Single changes to a minibinder against a SunI-like PH domain protein

The starting design was an 85-residue minibinder directed at the sublancin immunity protein SunI-like PH domain-containing protein from Bacillaceae. The target sequence used may represent one domain of that protein.

Target: MDVKVKENGDTITIKWLLSKIEIPKKDIVNVYEASEYGGDSSVTHRIGQPYARADRVIIETNEDKYLINTNNGARILEILRKSN

Starting design: NRLRRELNRFRRIAGLDSVDEAEEALLNALEPYGPEPKEHQFKQAAGMVLADQGFPFEDDDEFSEEAYARALRLVEALYPAYVAQ

Computed backbone of the complex, before any changes:
């Protein structure tokens, strides 16, 4: 099962299995795709299965840095950038 | 004891044969997060145990949505029992 990202009004919802994270859109300061497999100690939340060939989408907020491992990075970026 | 009661409820939704088996599976899934997992890490670990047992995360019918909601509530109750020990 892959990570699902949705826009719900003023929030972005990230779901994977039983994990659900909600991020207010106003808190998002940057969104980009990482090219590296890991080792970034500044990441506070790692969501999804870290396959070697998975896409890696970073969401930065004032307080946290979220790393999403997904097979659908381009679509997730599209949702996140449209919402920002 | 509170932890074993909540583990038994989790065992039942996972379809495992014993509380000890459920605890072992959960502890193995939690290993990467260390002894004090955050709630989202705990939910990911519990979700992986359920997925391993064939829990229908991808299904969206009414029965599956009720099963998901029940599983989520049980894991949300299990987490504070786990961290309190």
């Amino acid at each position: 099962m892959d990570v699902k990202v949705k826009e719900n009004g003023d929030t972005i919802t990230i779901k994977w299995l039983l994990s659900k994270i909600e991020i207010p859109k106003k808190d998002i300061v940057n969104v980009y795709e990482a090219s590296e497999y890991g080792g970034d100690s500044s990441v506070t939340h790692r969501i999804g299965q870290p396959y070697a060939r998975a896409d890696r989408v970073i969401i930065e907020t004032n307080e946290d840095k979220y790393l999403i491992n997904t097979n659908n990075g381009a679509r997730i970026l599209e949702i996140l950038r449209k919402s920002n | 004891n509170r932890l074993r009661r909540e583990l038994n409820r989790f065992r039942r939704i996972a379809g495992l044969d014993s509380v000890d088996e459920a605890e072992e599976a959960l502890l193995n899934a939690l290993e990467p997060y260390g002894p004090e997992p955050k709630e989202h890490q705990f939910k990911q670990a519990a979700g992986m145990v359920l997925a391993d047992q064939g829990f229908p995360f991808e299904d969206d019918d009414e029965f599956s949505e009720e099963a998901y909601a029940r599983a989520l509530r049980l894991v949300e109750a299990l987490y504070p029992a786990y961290v309190a020990q």

The binder met the target through helix 3, helix 4 and the loop between them. On helix 3, His40 lay against target His45, Lys43 against target Leu18 and Met48 against target Trp16, while Gln44 packed on target Trp16 and Ser19 and hydrogen-bonded to the backbone of target Arg46. In the binder's loop, Phe57 covered target Met1, Leu17 and Leu18, and Glu58 also touched Met1. On helix 4, Tyr68 and Val75 rested on target Leu18, and Tyr68 hydrogen-bonded to the backbone of target Leu17.

All structures and effects were computed by predicting and comparing complexes, and none was measured. Each design made one change to the best binder so far, called the parent.

Design 1. G47M was predicted to be very harmful. Gly47, on binder helix 3, had lain just within reach of target Leu17 and Leu18, and with methionine there no reliable pose emerged. The absence of a side chain probably let the helix approach these leucines closely.

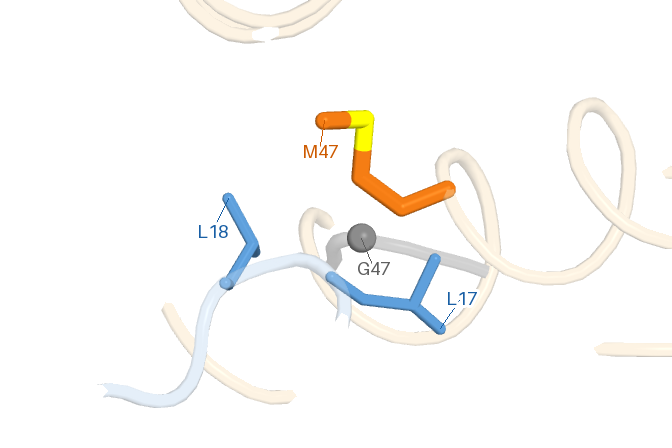
G47M beside target Leu17 and Leu18, with the old side chain in gray, the new one in orange and target residues in blue. Dashes in these pictures mark polar contacts in a single prediction; only those that persist from model to model count as bonds in the text.

Design 2. With E62G, predicted affinity increased, and this design became the parent. Neither residue at this binder loop position held a steady contact with the target. Elsewhere, binder Glu58 and Asp59 gained salt bridges to target Lys15 and Lys4, respectively, and binder Lys43 gained packing on target Ser19. Glycine's flexibility may have let the loop present its acidic side chains to the lysines.

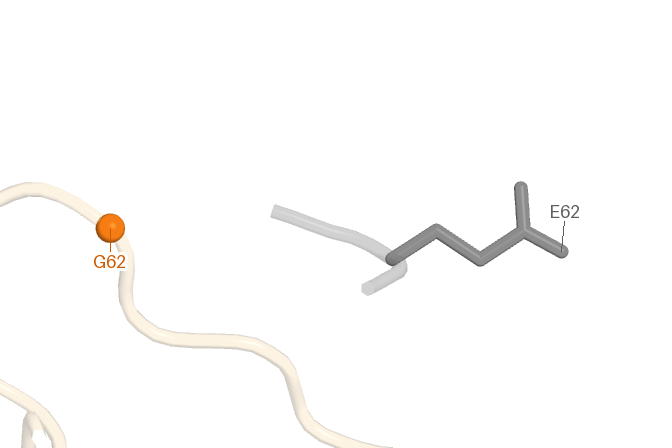
E62G, with the old binder laid onto the new pose and no target residue near enough to draw.

Design 3. E58S came out behind in the prediction. The binder's loop glutamate had paired with target Lys15, whereas the short, uncharged serine found no lasting partner, suggesting that the charge pair mattered. Binder Lys38 also lost a hydrogen bond to the backbone of target Thr44, and binder His40 and Lys43 lost their packing on target Ile21 and Ser19, respectively.

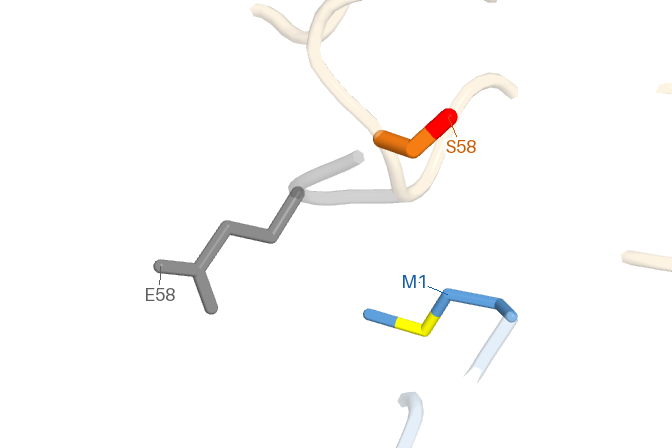
E58S near target Met1, with the old binder laid onto the new pose.

Design 4. D60N was expected to hurt considerably. Neither side chain at this binder loop position steadily touched the target. Binder Glu58 gained a salt bridge to target Lys4, but the contacts with target Thr44, Ile21 and Ser19 described in design 3 were lost. The aspartate may have helped to shape the loop, although the contacts did not establish this.

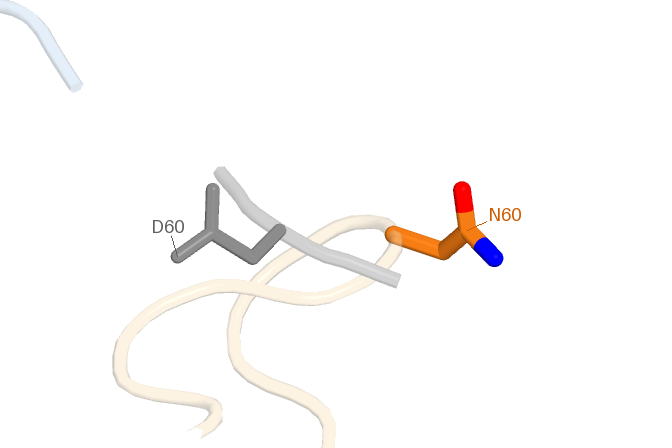
D60N, with the old binder laid onto the new pose and no target residue in drawing range.

Design 5. Predicted affinity decreased sharply with Y68M. On binder helix 4, tyrosine had packed on target Leu18 and hydrogen-bonded to the backbone of target Leu17. Methionine, which has neither ring nor hydroxyl, only grazed the two. Binder Lys43 also came away from Leu18, and the contacts of binder Lys38 with target Thr44 and binder His40 with target Ile21 disappeared.

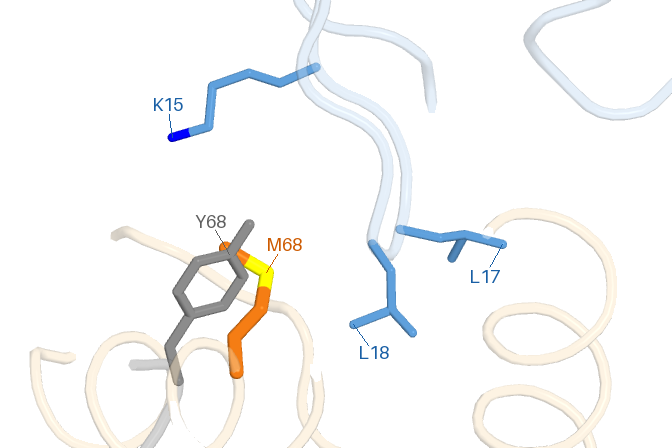
Y68M with target Lys15, Leu17 and Leu18.

Design 6. L50I fell far behind the parent in the prediction. Leu50, on binder helix 3, had only brushed target Leu18, yet isoleucine left the complex without a dependable pose. Isoleucine branches closer to the backbone, which may have disturbed the helix or its packing within the binder.

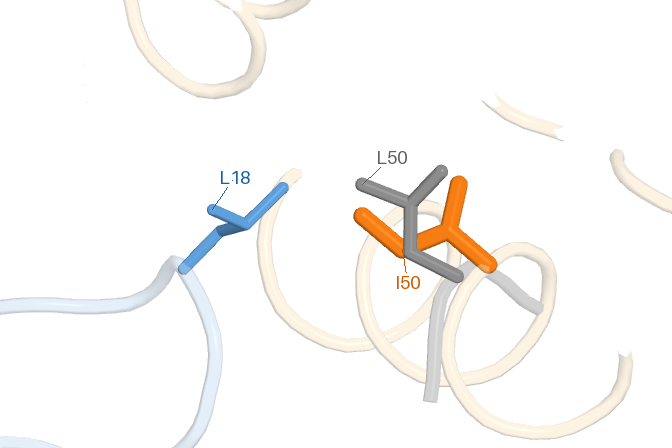
L50I next to target Leu18.

Design 7. A71I was predicted to be strongly harmful. Isoleucine turned the alanine's marginal contact between binder helix 4 and target Leu18 into full packing. However, binder Lys43 lost target Ser19, and binder Glu58 lost its salt bridge to target Lys15. The added bulk may have shifted the target in a site that was already well filled.

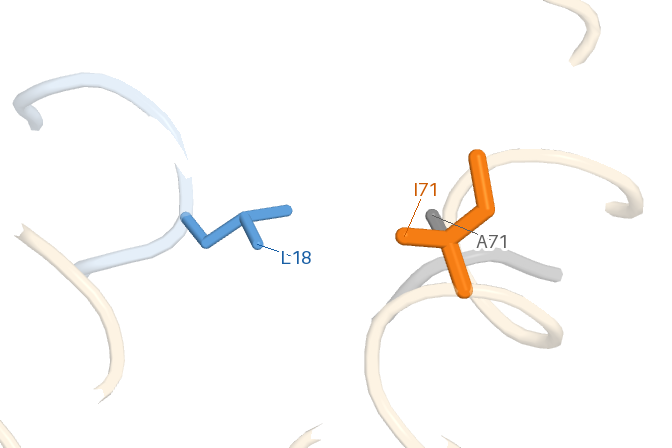
A71I next to target Leu18.

Design 8. F57L lowered predicted affinity. From the binder's loop, leucine packed on target Met1, Leu17 and Leu18 as phenylalanine had, but the salt bridges from binder Glu58 and Asp59 to target Lys15 and Lys4 were lost. The larger ring may have held the loop where those neighbors could reach the lysines.

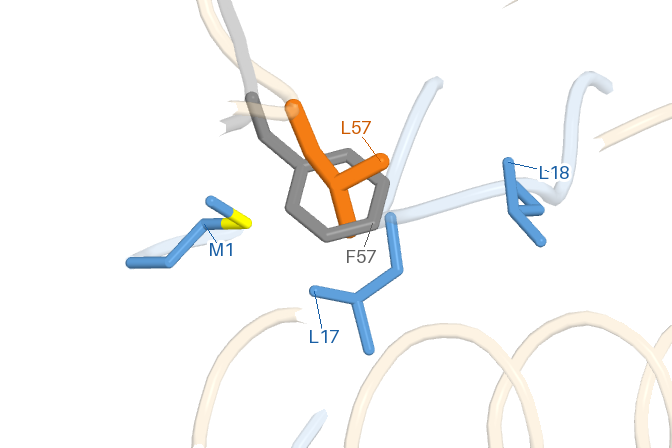
F57L with target Met1, Leu17 and Leu18.

Design 9. F55Y was expected to hurt badly. Phe55, in the binder's loop, had made no steady target contact, and the tyrosine variant could not be placed with confidence. The contacts offered no explanation, though a hydroxyl could be costly if the ring packed inside the binder.

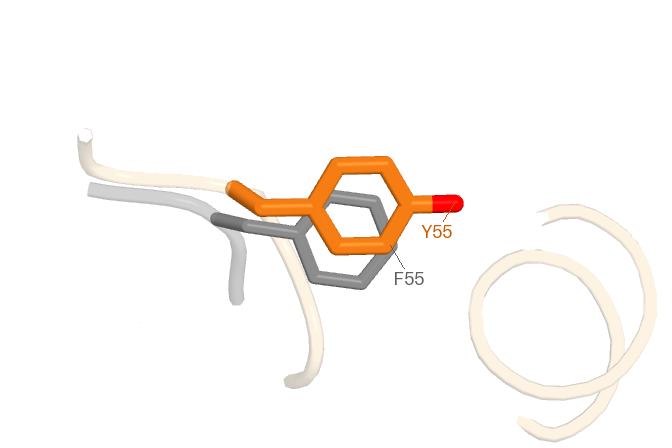
F55Y, with the variant laid onto the earlier design's pose and no target residue close enough to draw.

Design 10. E65T came out far behind in the prediction. Neither residue at this position on binder helix 4 engaged the target consistently. New contacts joined binder Met48 to target Gln49, binder Leu50 to target Leu18 and binder Glu58 to target Lys4, while those with target Thr44, Ile21 and Ser19 were lost. The effect appeared indirect, possibly reflecting threonine's weaker preference for helices.

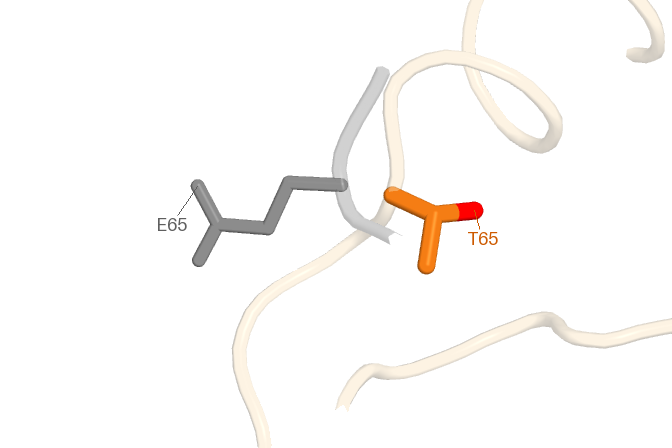
E65T, with no target residue near enough to show.

Design 11. A46M caused a large decrease in predicted affinity. On binder helix 3, methionine touched target Leu18 as lightly as alanine had. Binder Leu50 gained packing on Leu18, but binder Lys38, His40 and Lys43 lost target Thr44, Ile21 and Ser19, respectively. The longer side chain seemed to unsettle the fit while adding no useful contact of its own.

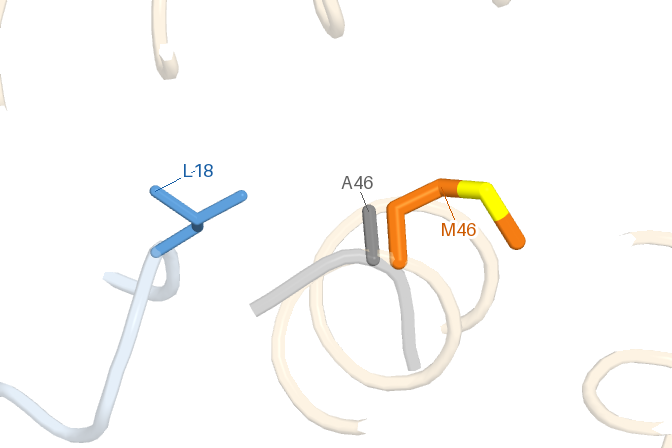
A46M beside target Leu18.

Design 12. K43P was predicted to be severely harmful. The lysine on binder helix 3 had packed along target Leu18 and Ser19, and with proline no credible pose was found. Proline lacks both that reach and a backbone amide hydrogen, so it probably distorted the helix as well.

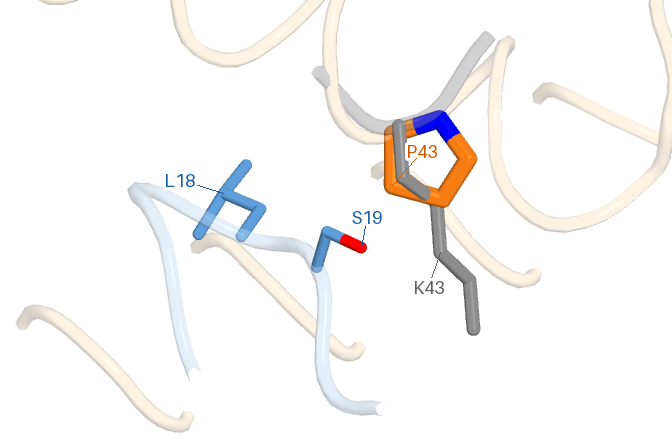
K43P with target Leu18 and Ser19.

Design 13. K43N was expected to hurt greatly. Asparagine kept the binder lysine's contact with target Leu18 but not with Ser19. Also lost were the contacts of binder Lys38, His40 and Glu58 with target Thr44, Ile21 and Lys15, respectively. Together with the proline result, this suggested that the position suited a long, helix-friendly side chain.

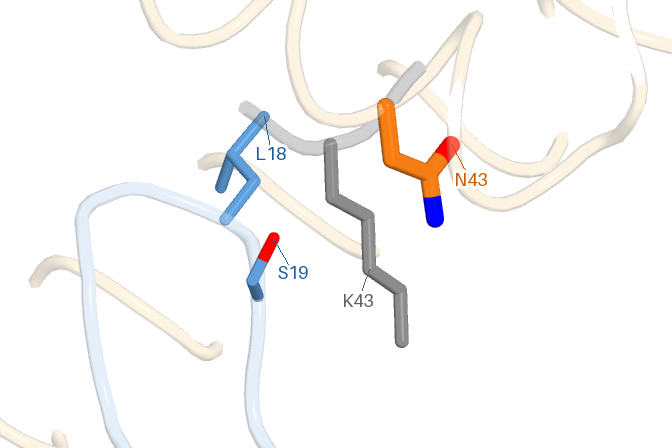
K43N with target Leu18 and Ser19.

Design 14. Predicted affinity dropped steeply with G47L. Glycine had allowed binder helix 3 to skim target Leu17 and Leu18, whereas leucine, like methionine, gave no trustworthy pose. Both replacements were hydrophobic like the surface opposite, so lack of room was the likelier cause.

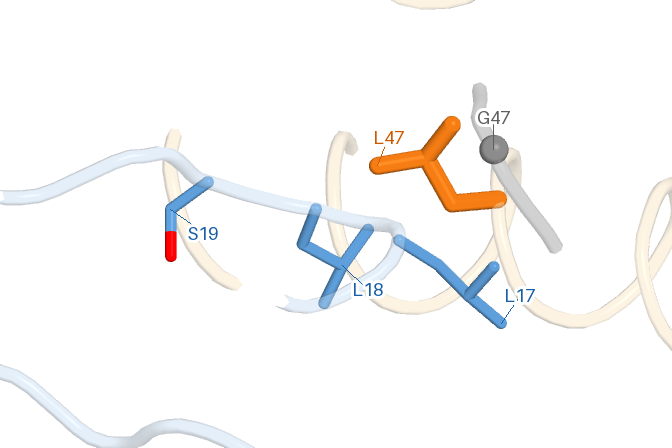
G47L with target Leu17, Leu18 and Ser19.

Design 15. Y68F finished far behind in the prediction. On binder helix 4, phenylalanine packed on target Lys15, Leu17, Leu18 and Lys20, but could not make tyrosine's hydrogen bond to the Leu17 backbone. Binder Leu50, Phe63 and Glu65 gained contacts with target Leu18, Met1 and Lys15, respectively, while those with target Thr44, Ile21 and Ser19 were lost. Since methionine also lacked the hydroxyl, that hydrogen bond probably helped to position the binder.

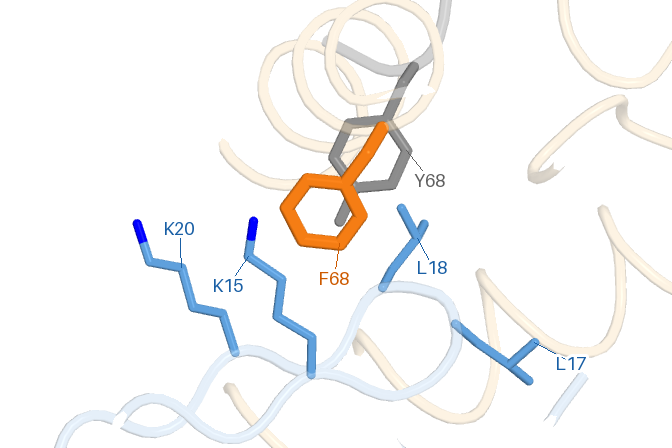
Y68F with target Lys15, Leu17, Leu18 and Lys20.

Design 16. Q41M produced a large increase in predicted affinity, and this design became the parent. Gln41, on binder helix 3, had held no steady target contact, whereas methionine lightly touched target Thr44 and Arg46. The adjacent binder His40 gained a hydrogen bond to the Arg46 backbone. The flexible, nonpolar side chain may have seated this end of the helix better, since its own contacts seemed too slight to explain the gain.

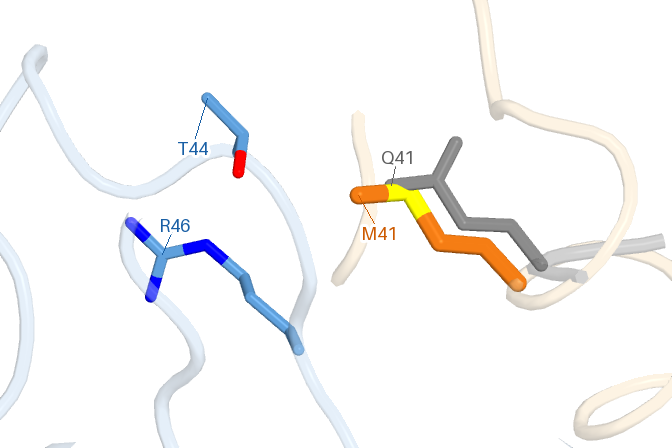
Q41M with target Thr44 and Arg46.

Design 17. K38L was predicted to be highly harmful. Lys38, in the binder loop before helix 3, had hydrogen-bonded to the backbone of target Thr44, which leucine merely grazed. A nonpolar side chain cannot donate a hydrogen bond, which probably accounted for the decline.

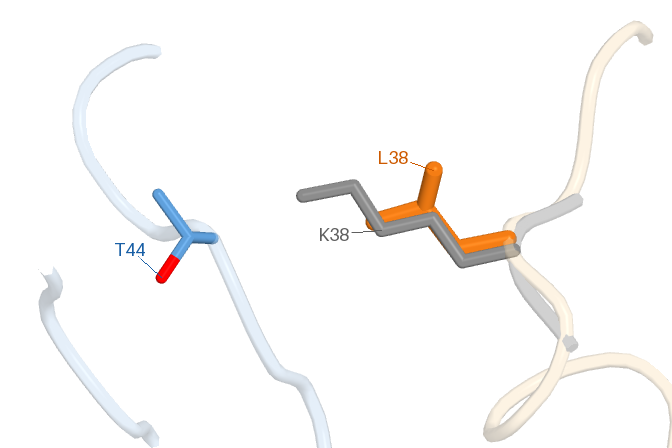
K38L beside target Thr44.

The best design overall was design 16, which carried E62G and Q41M. It came out far ahead of the starting design in the prediction, and its interface was modelled with confidence.

Final design: NRLRRELNRFRRIAGLDSVDEAEEALLNALEPYGPEPKEHMFKQAAGMVLADQGFPFEDDDGFSEEAYARALRLVEALYPAYVAQ

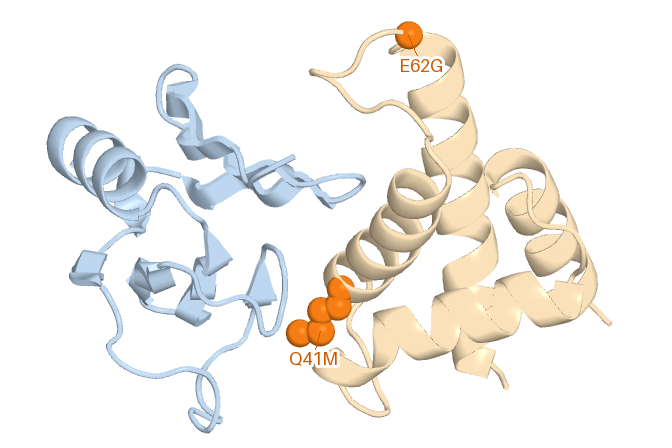
The whole final complex, with the target in pale blue, the binder in pale orange and the side chains that differ from the start as orange spheres.

The predictions favored a close nonpolar fit around the target's Leu17 and Leu18 loop. Binder Lys43, Phe57, Tyr68, Leu72 and Val75 all packed on Leu18, and Met48 covered target Trp16, Leu17 and Pro50. A long side chain was preferred at binder position 43, an aromatic ring at 57, and tyrosine, with its hydrogen bond to the target backbone, at 68.

Around this patch, the favored design offered hydrogen bonds from Lys38 to the backbone of target Thr44, from His40 to that of Arg46, and from Gln44 to those of Arg46 and Gly48. It paired acidic Glu58 and Asp59 with target Lys15 and Lys4, and laid Pro32 on target Pro50 and Tyr51. Methionine at binder position 41 and glycine at 62 were also favored, apparently through their neighbors. The predictions disfavored added bulk at binder positions 46, 47 and 71, loss of the polar groups at 38, 58 and 68, and the changes tried at Leu50, Phe55, Asp60 and Glu65, even though those four residues had little or no contact with the target.